How can one binder suit a surface where acidic and basic side chains lie among greasy ones, spread over helices and strands? That is the problem posed by this site on a bacterial DUF4376 domain-containing protein.

Target sequence, possibly a single domain: MIHYDFKPSKLEANGNGSYTYRWDIQEVQVENHFGEAGDNEQTEAGQTTKWTCNEVVVWGMVTNDKLKKAVITHLWDSDKEAKIVNDYNAAQLGILTERSATDDYKEYLQKRKAIKEMIDNDCKELNIIL

Starting nanobody: QVQLQESGGGLVQAGGSLRLSCAASERISFRYSMGWFRQAPGREREFLAQIRLLFDSTYYAESVKDRTTISRDNAKNTVYLEMNNLNADDTGIYFCAAGESSGPLASARTYYWGQGTQVTVSS

Predicted complex (target, then binder):
Amino acid sequence: MIHYDFKPSKLEANGNGSYTYRWDIQEVQVENHFGEAGDNEQTEAGQTTKWTCNEVVVWGMVTNDKLKKAVITHLWDSDKEAKIVNDYNAAQLGILTERSATDDYKEYLQKRKAIKEMIDNDCKELNIIL
Amino acid sequence: QVQLQESGGGLVQAGGSLRLSCAASERISFRYSMGWFRQAPGREREFLAQIRLLFDSTYYAESVKDRTTISRDNAKNTVYLEMNNLNADDTGIYFCAAGESSGPLASARTYYWGQGTQVTVSS
Repeated sequence: MIHYDFKPSKLEANGNGSYTYRWDIQEVQVENHFGEAGDNEQTEAGQTTKWTCNEVVVWGMVTNDKLKKAVITHLWDSDKEAKIVNDYNAAQLGILTERSATDDYKEYLQKRKAIKEMIDNDCKELNIIL
Repeated sequence: QVQLQESGGGLVQAGGSLRLSCAASERISFRYSMGWFRQAPGREREFLAQIRLLFDSTYYAESVKDRTTISRDNAKNTVYLEMNNLNADDTGIYFCAAGESSGPLASARTYYWGQGTQVTVSS
């Protein structure tokens, strides 16, 4: 989770041949701070807007496939993906009896699809060829 | 219908920690956020923390972010709140909530509430 004082761009050229891609950009409000202000202080200092998001860096030409790979790899490393698939396969073979193995694999596939759809929509907005 | 059940409340010494659990009766859609609120006597319900289930992205109220952690165990359909360095102002009823993921979790966009668990911090 990354924090910014301004609304960050969805895609930023870093100037060194890399780009930062951001998603799940959310506006958040910080509560007023009254500790030093006292009771009679009419201050705007404690009310601030901040922004949170996730981000990854890609190198070279930005493509739909690069963004998908970068985001998916950021969320699931190879060990996590292997565990989800192996547990599903073990459940199918009757080695694991826990229903969570099948539910975890189904959820993983559904999340992966939702993330790809998000990136497709972002690419349309950014004029990146699908 | 999803039901949320908090546990782990009770009496805690000042300077101590609380660890609350929120078990959901079934797996919550990853399109939702889950989070924690609290209500001190005579005060409005206060947002503490949320986790967006699609990205496991966490967000904390500024007043508690330095001592608070939200996490989840997807296999158990459970979300946890850990808060350290407690003081008397942390006394209140702590509520688990689930609702819309498209923005900060708020009372108006919360679909499910737990019954709440009492936390009392003694000096």

Every complex here is a computed model, and every binding outcome is predicted from it rather than measured. Residues are numbered sequentially along each chain, not by an antibody scheme.

At the start, the binder's CDR1 loop meets helical target residues, including Asp104, Glu107 and Lys111, while CDR2 spans helix and strand. Each design makes one swap in the template, the best binder so far.

## Design 1

What does glutamine in place of Gly103 do in CDR3?

Result: Predicted affinity is higher, and this becomes the template. Glycine only grazes target Gln26, whereas glutamine rests against target Val28 and hydrogen-bonds to Thr52. That added reach probably outweighs the contact lost between binder Phe55 and target Ile115.

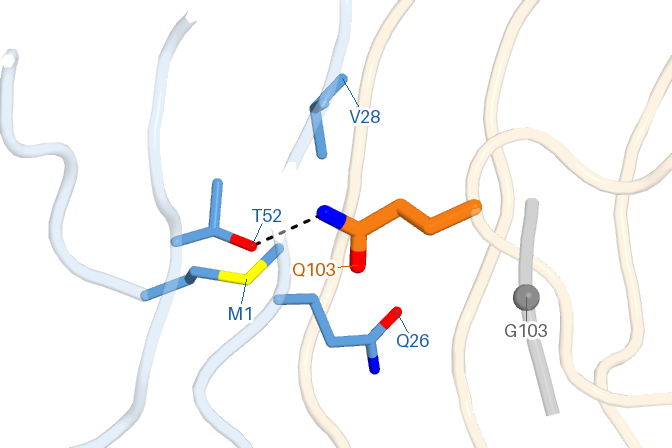
Glutamine (orange) in place of Gly103 (gray, overlaid on the new pose), with target Met1, Gln26, Val28 and Thr52 in blue. Dashes in these pictures mark polar contacts in a single prediction; some don't hold up in repeat predictions, and the text doesn't count them.

## Design 2

How does methionine in place of Phe55 fare in CDR2?

Result: The swap is expected to reduce affinity greatly, so Phe55 stays. Its ring nestles against target Trp23, Asp24, Leu75 and Met118, while methionine yields no reliable model of the complex. A flexible chain may fill this largely hydrophobic patch less well than a flat ring.

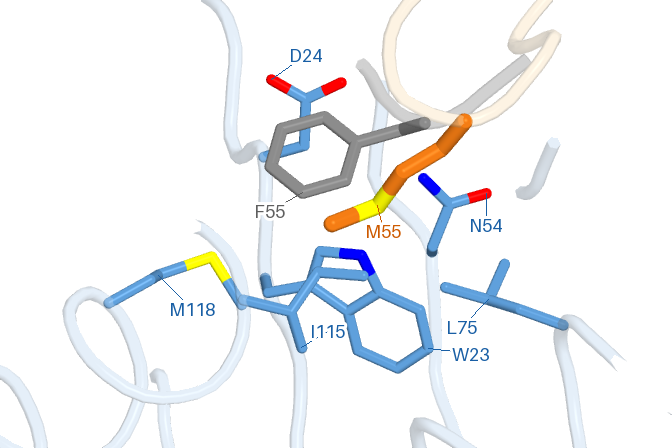
Methionine in place of Phe55, with target Trp23, Asp24, Leu75 and Met118.

## Design 3

What follows from asparagine in place of Arg52, also in CDR2?

Result: Predicted affinity is much higher, and Asn52 joins the template. Arginine forms a salt bridge with target Asp24 and a hydrogen bond with Gln26. Asparagine merely brushes Asp24, while binder Tyr59 gains contact with target His3. These contacts do not explain so large a gain, though confining a long, charged side chain may cost more than its bonds repay.

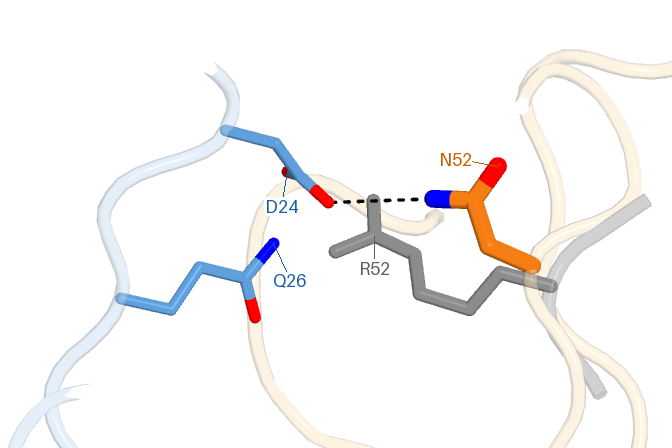
Asparagine in place of Arg52, with target Asp24 and Gln26.

## Design 4

What about phenylalanine in place of Leu54 in CDR2?

Result: Predicted affinity is lower, and the template keeps leucine, which lies against target Lys111 and Ile115. Phenylalanine retains both and adds target Ala114 and a backbone hydrogen bond to Lys111. However, binder Phe30 trades target Ala114 for Glu107, suggesting that the two rings compete for space.

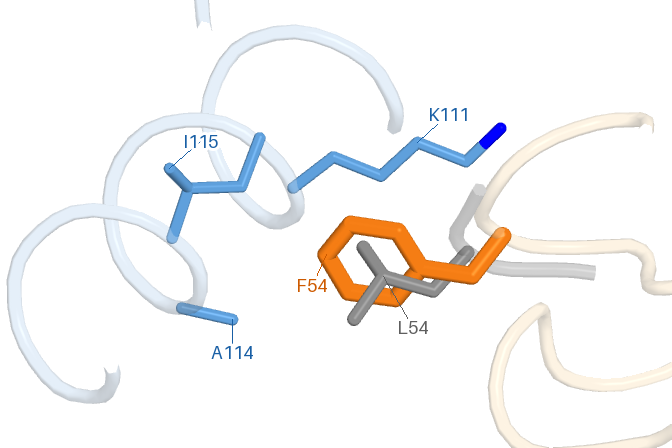
Phenylalanine in place of Leu54, with target Lys111, Ala114 and Ile115.

## Design 5

How does CDR2 respond to aspartate in place of Asn52?

Result: This design has far lower predicted affinity and is set aside. Aspartate resembles asparagine in size but brings a negative charge beside target Asp24, so repulsion is the likely cause. Binder Tyr59 also loses target His3 and Thr52, and binder Ser101 loses its backbone hydrogen bond to target Gln26.

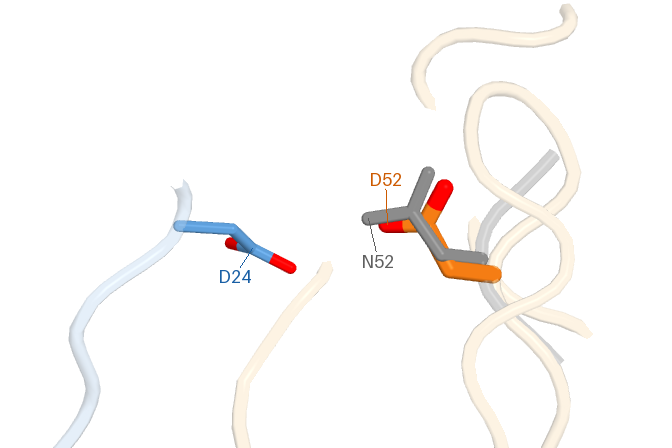
Aspartate in place of Asn52, with target Asp24.

## Design 6

What happens with asparagine in place of Ser57 in CDR2?

Result: It is expected to reduce affinity sharply, so serine remains. Serine skims target Met1, Asp24 and Asn54, and asparagine skims just the first two. The binder shifts, perhaps to accommodate the larger group. Its Asp56 pairs with target Lys111 but nears the like-charged Glu107, its Arg27 loses salt bridges to target Asp104 and Glu107, and its Leu53 loses a backbone hydrogen bond to Lys111.

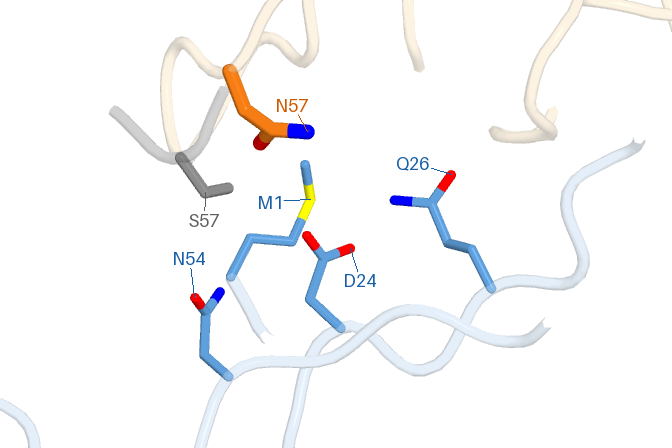
Asparagine in place of Ser57, with target Met1, Asp24, Gln26 and Asn54.

## Design 7

What is the effect of valine in place of Pro104 in CDR3?

Result: Predicted affinity is lower, so proline is retained. Proline sits against target Gln26 and Val28; valine keeps Val28 and meets Gln26 through a backbone hydrogen bond. Losing proline's rigidity may cost more than that bond supplies.

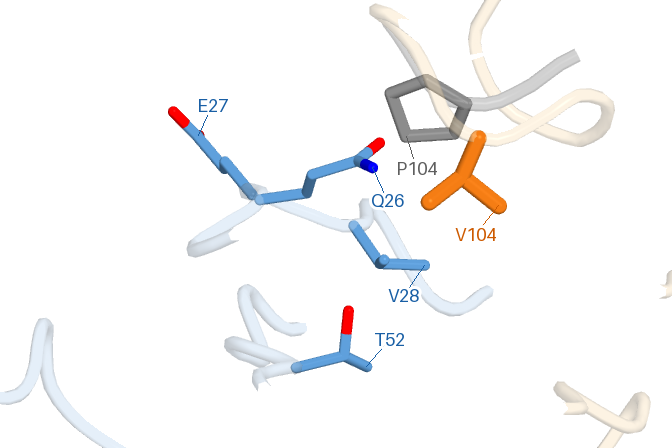
Valine in place of Pro104, with target Gln26, Glu27, Val28 and Thr52.

## Design 8

How does leucine in place of Ser57 fare in CDR2?

Result: Predicted affinity is far lower, leaving the template unchanged. Serine's light contacts with target Met1, Asp24 and Asn54 give way to a complex that cannot be modeled with confidence. Polar and greasy replacements both do poorly, which suggests that size matters here.

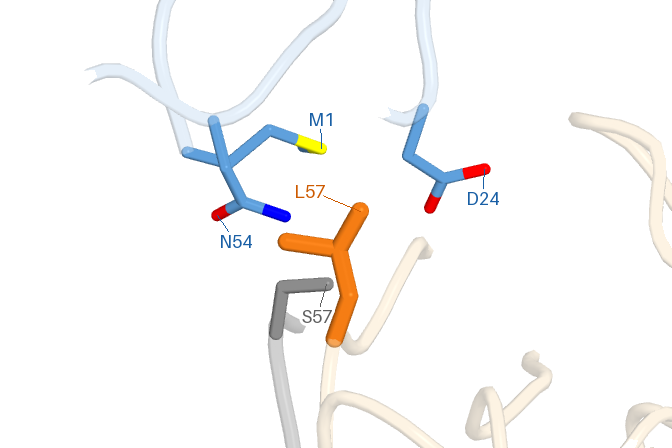
Leucine in place of Ser57, with target Met1, Asp24 and Asn54.

## Design 9

What does leucine in place of Phe55 do in CDR2?

Result: A large reduction in affinity is expected, and Phe55 stays. Without the ring against target Trp23, Asp24, Leu75 and Met118, the binder's placement becomes uncertain. Together with the methionine result, this implies that hydrophobicity alone is not enough.

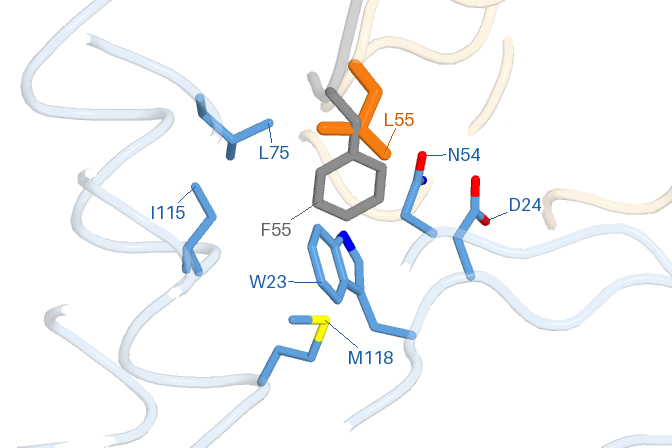
Leucine in place of Phe55, with target Trp23, Asp24, Leu75 and Met118.

## Design 10

What comes of histidine in place of Ser102 in CDR3?

Result: Predicted affinity is much lower, and the swap is dropped. Either residue only grazes target Gln26, so the effect seems indirect. Binder Ser57 gains a hydrogen bond to target Asp24, but binder Arg27 loses its salt bridge to target Asp104, Phe30 its contact with target Ala114, and Leu53 its backbone bond to target Lys111.

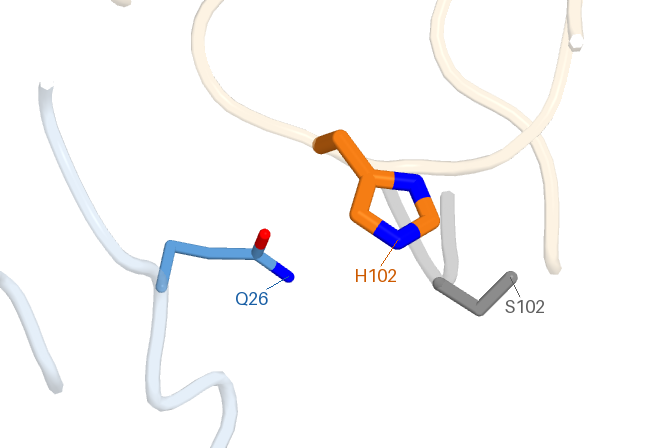
Histidine in place of Ser102, with the old binder overlaid on the new pose near target Gln26.

## Design 11

How does CDR1 respond to threonine in place of Phe30?

Result: The swap is expected to reduce affinity greatly, so Phe30 is kept. Its ring covers target Gln110, Lys111 and Ala114, whereas threonine gives no dependable binding geometry. A small polar group probably cannot cover this helical surface.

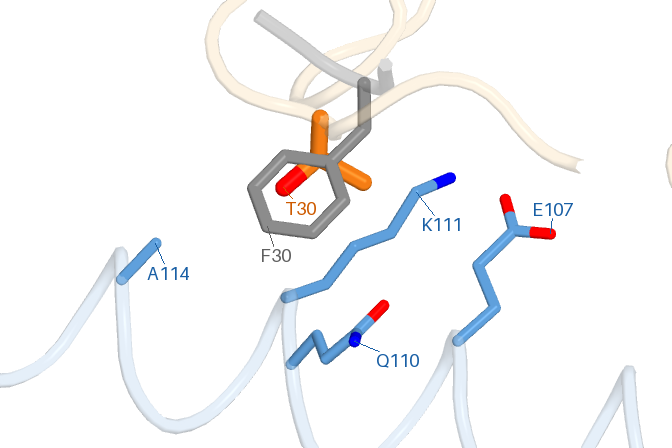
Threonine in place of Phe30, with target Glu107, Gln110, Lys111 and Ala114.

## Design 12

What about lysine in place of Ser102 in CDR3?

Result: It is expected to enhance affinity, and Lys102 enters the template. Like serine, lysine hardly meets target Gln26. However, binder Gln103 now rests on Gln26 and forms a backbone hydrogen bond with it, and binder Arg27 settles against target Asp104, although binder Tyr59 loses target His3. The benefit may come from how the neighboring residues sit.

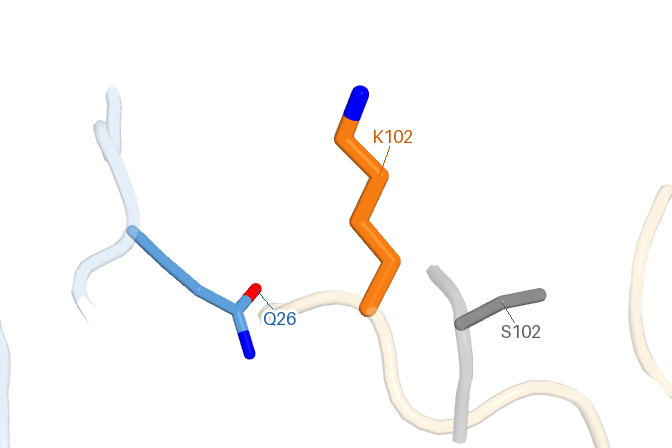
Lysine in place of Ser102, with the old binder overlaid on the new pose near target Gln26.

## Design 13

What follows from valine in place of Arg27 in CDR1?

Result: Predicted affinity is far lower, so arginine stays. It lies against target Asp103 and Asp104 and forms salt bridges with Asp104 and Glu107, while short, uncharged valine makes no lasting contact. New salt bridges, from binder Asp56 to target Lys111 and binder Arg72 to target Glu107, apparently cannot compensate.

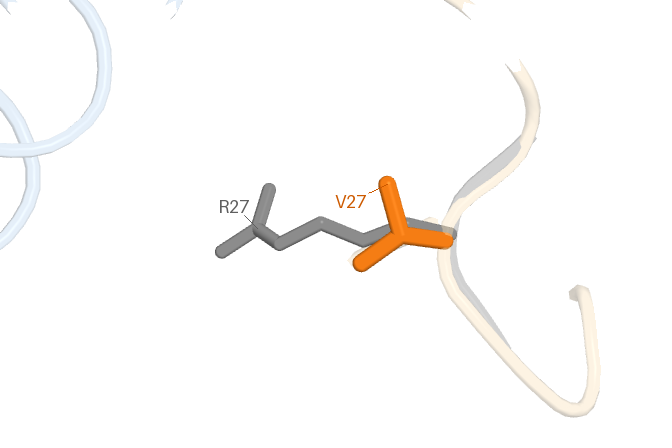
Valine in place of Arg27, with the old binder overlaid on the new pose and no target residue near enough to draw.

## Design 14

With Lys102 present, what does aspartate in place of Asn52 do in CDR2?

Result: Predicted affinity is again much lower, and Asn52 remains. Asparagine's faint contact with target Asp24 becomes a probably repulsive meeting of two acids. Binder Ser101 again loses its backbone bond to target Gln26, and binder Arg27 sits less snugly on target Asp104.

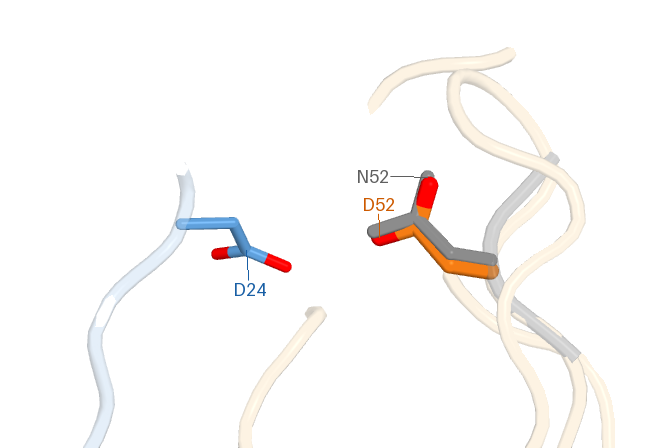
Aspartate in place of Asn52, beside target Asp24.

## Design 15

How does arginine in place of Leu53 fare in CDR2?

Result: It is expected to reduce affinity steeply, so leucine is kept. Leu53 makes a backbone hydrogen bond to target Lys111, and arginine leaves the binder without a convincing placement. Positive charge near that lysine is one possible cause.

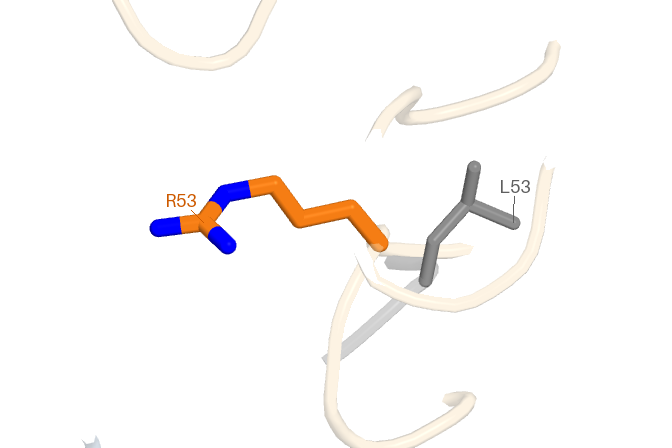
Arginine in place of Leu53, laid onto the earlier design's pose, with no target residue near enough to draw.

## Which design is best overall?

Design 12 is, with much higher predicted affinity than the start. It carries asparagine in place of Arg52, lysine in place of Ser102 and glutamine in place of Gly103, and its interface is modeled with confidence.

Final sequence: QVQLQESGGGLVQAGGSLRLSCAASERISFRYSMGWFRQAPGREREFLAQINLLFDSTYYAESVKDRTTISRDNAKNTVYLEMNNLNADDTGIYFCAAGESKQPLASARTYYWGQGTQVTVSS

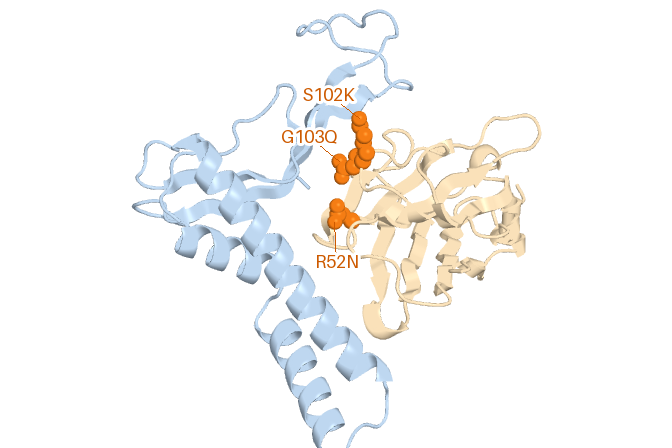
The final complex, with the target pale blue, the binder pale orange and side chains that differ from the start as orange spheres.

## What does this target want from a binder?

The predictions favor three anchors: positively charged Arg27 against target Asp104 and Glu107, a ring at position 30 over target Gln110, Lys111 and Ala114, and another ring at 55 among target Trp23, Leu75 and Met118. Around them, they favor leucines at 53 and 54, small serine at 57 and neutral asparagine at 52. In CDR3, they favor glutamine at 103, hydrogen-bonding to target Gln26 and Thr52, flanked by lysine and proline.

They weigh against shrinking the anchors, enlarging 54 or 57, placing arginine at 53 or histidine at 102, and putting either arginine or aspartate at 52 beside target Asp24. An extra salt bridge or hydrogen bond does not by itself ensure higher predicted affinity.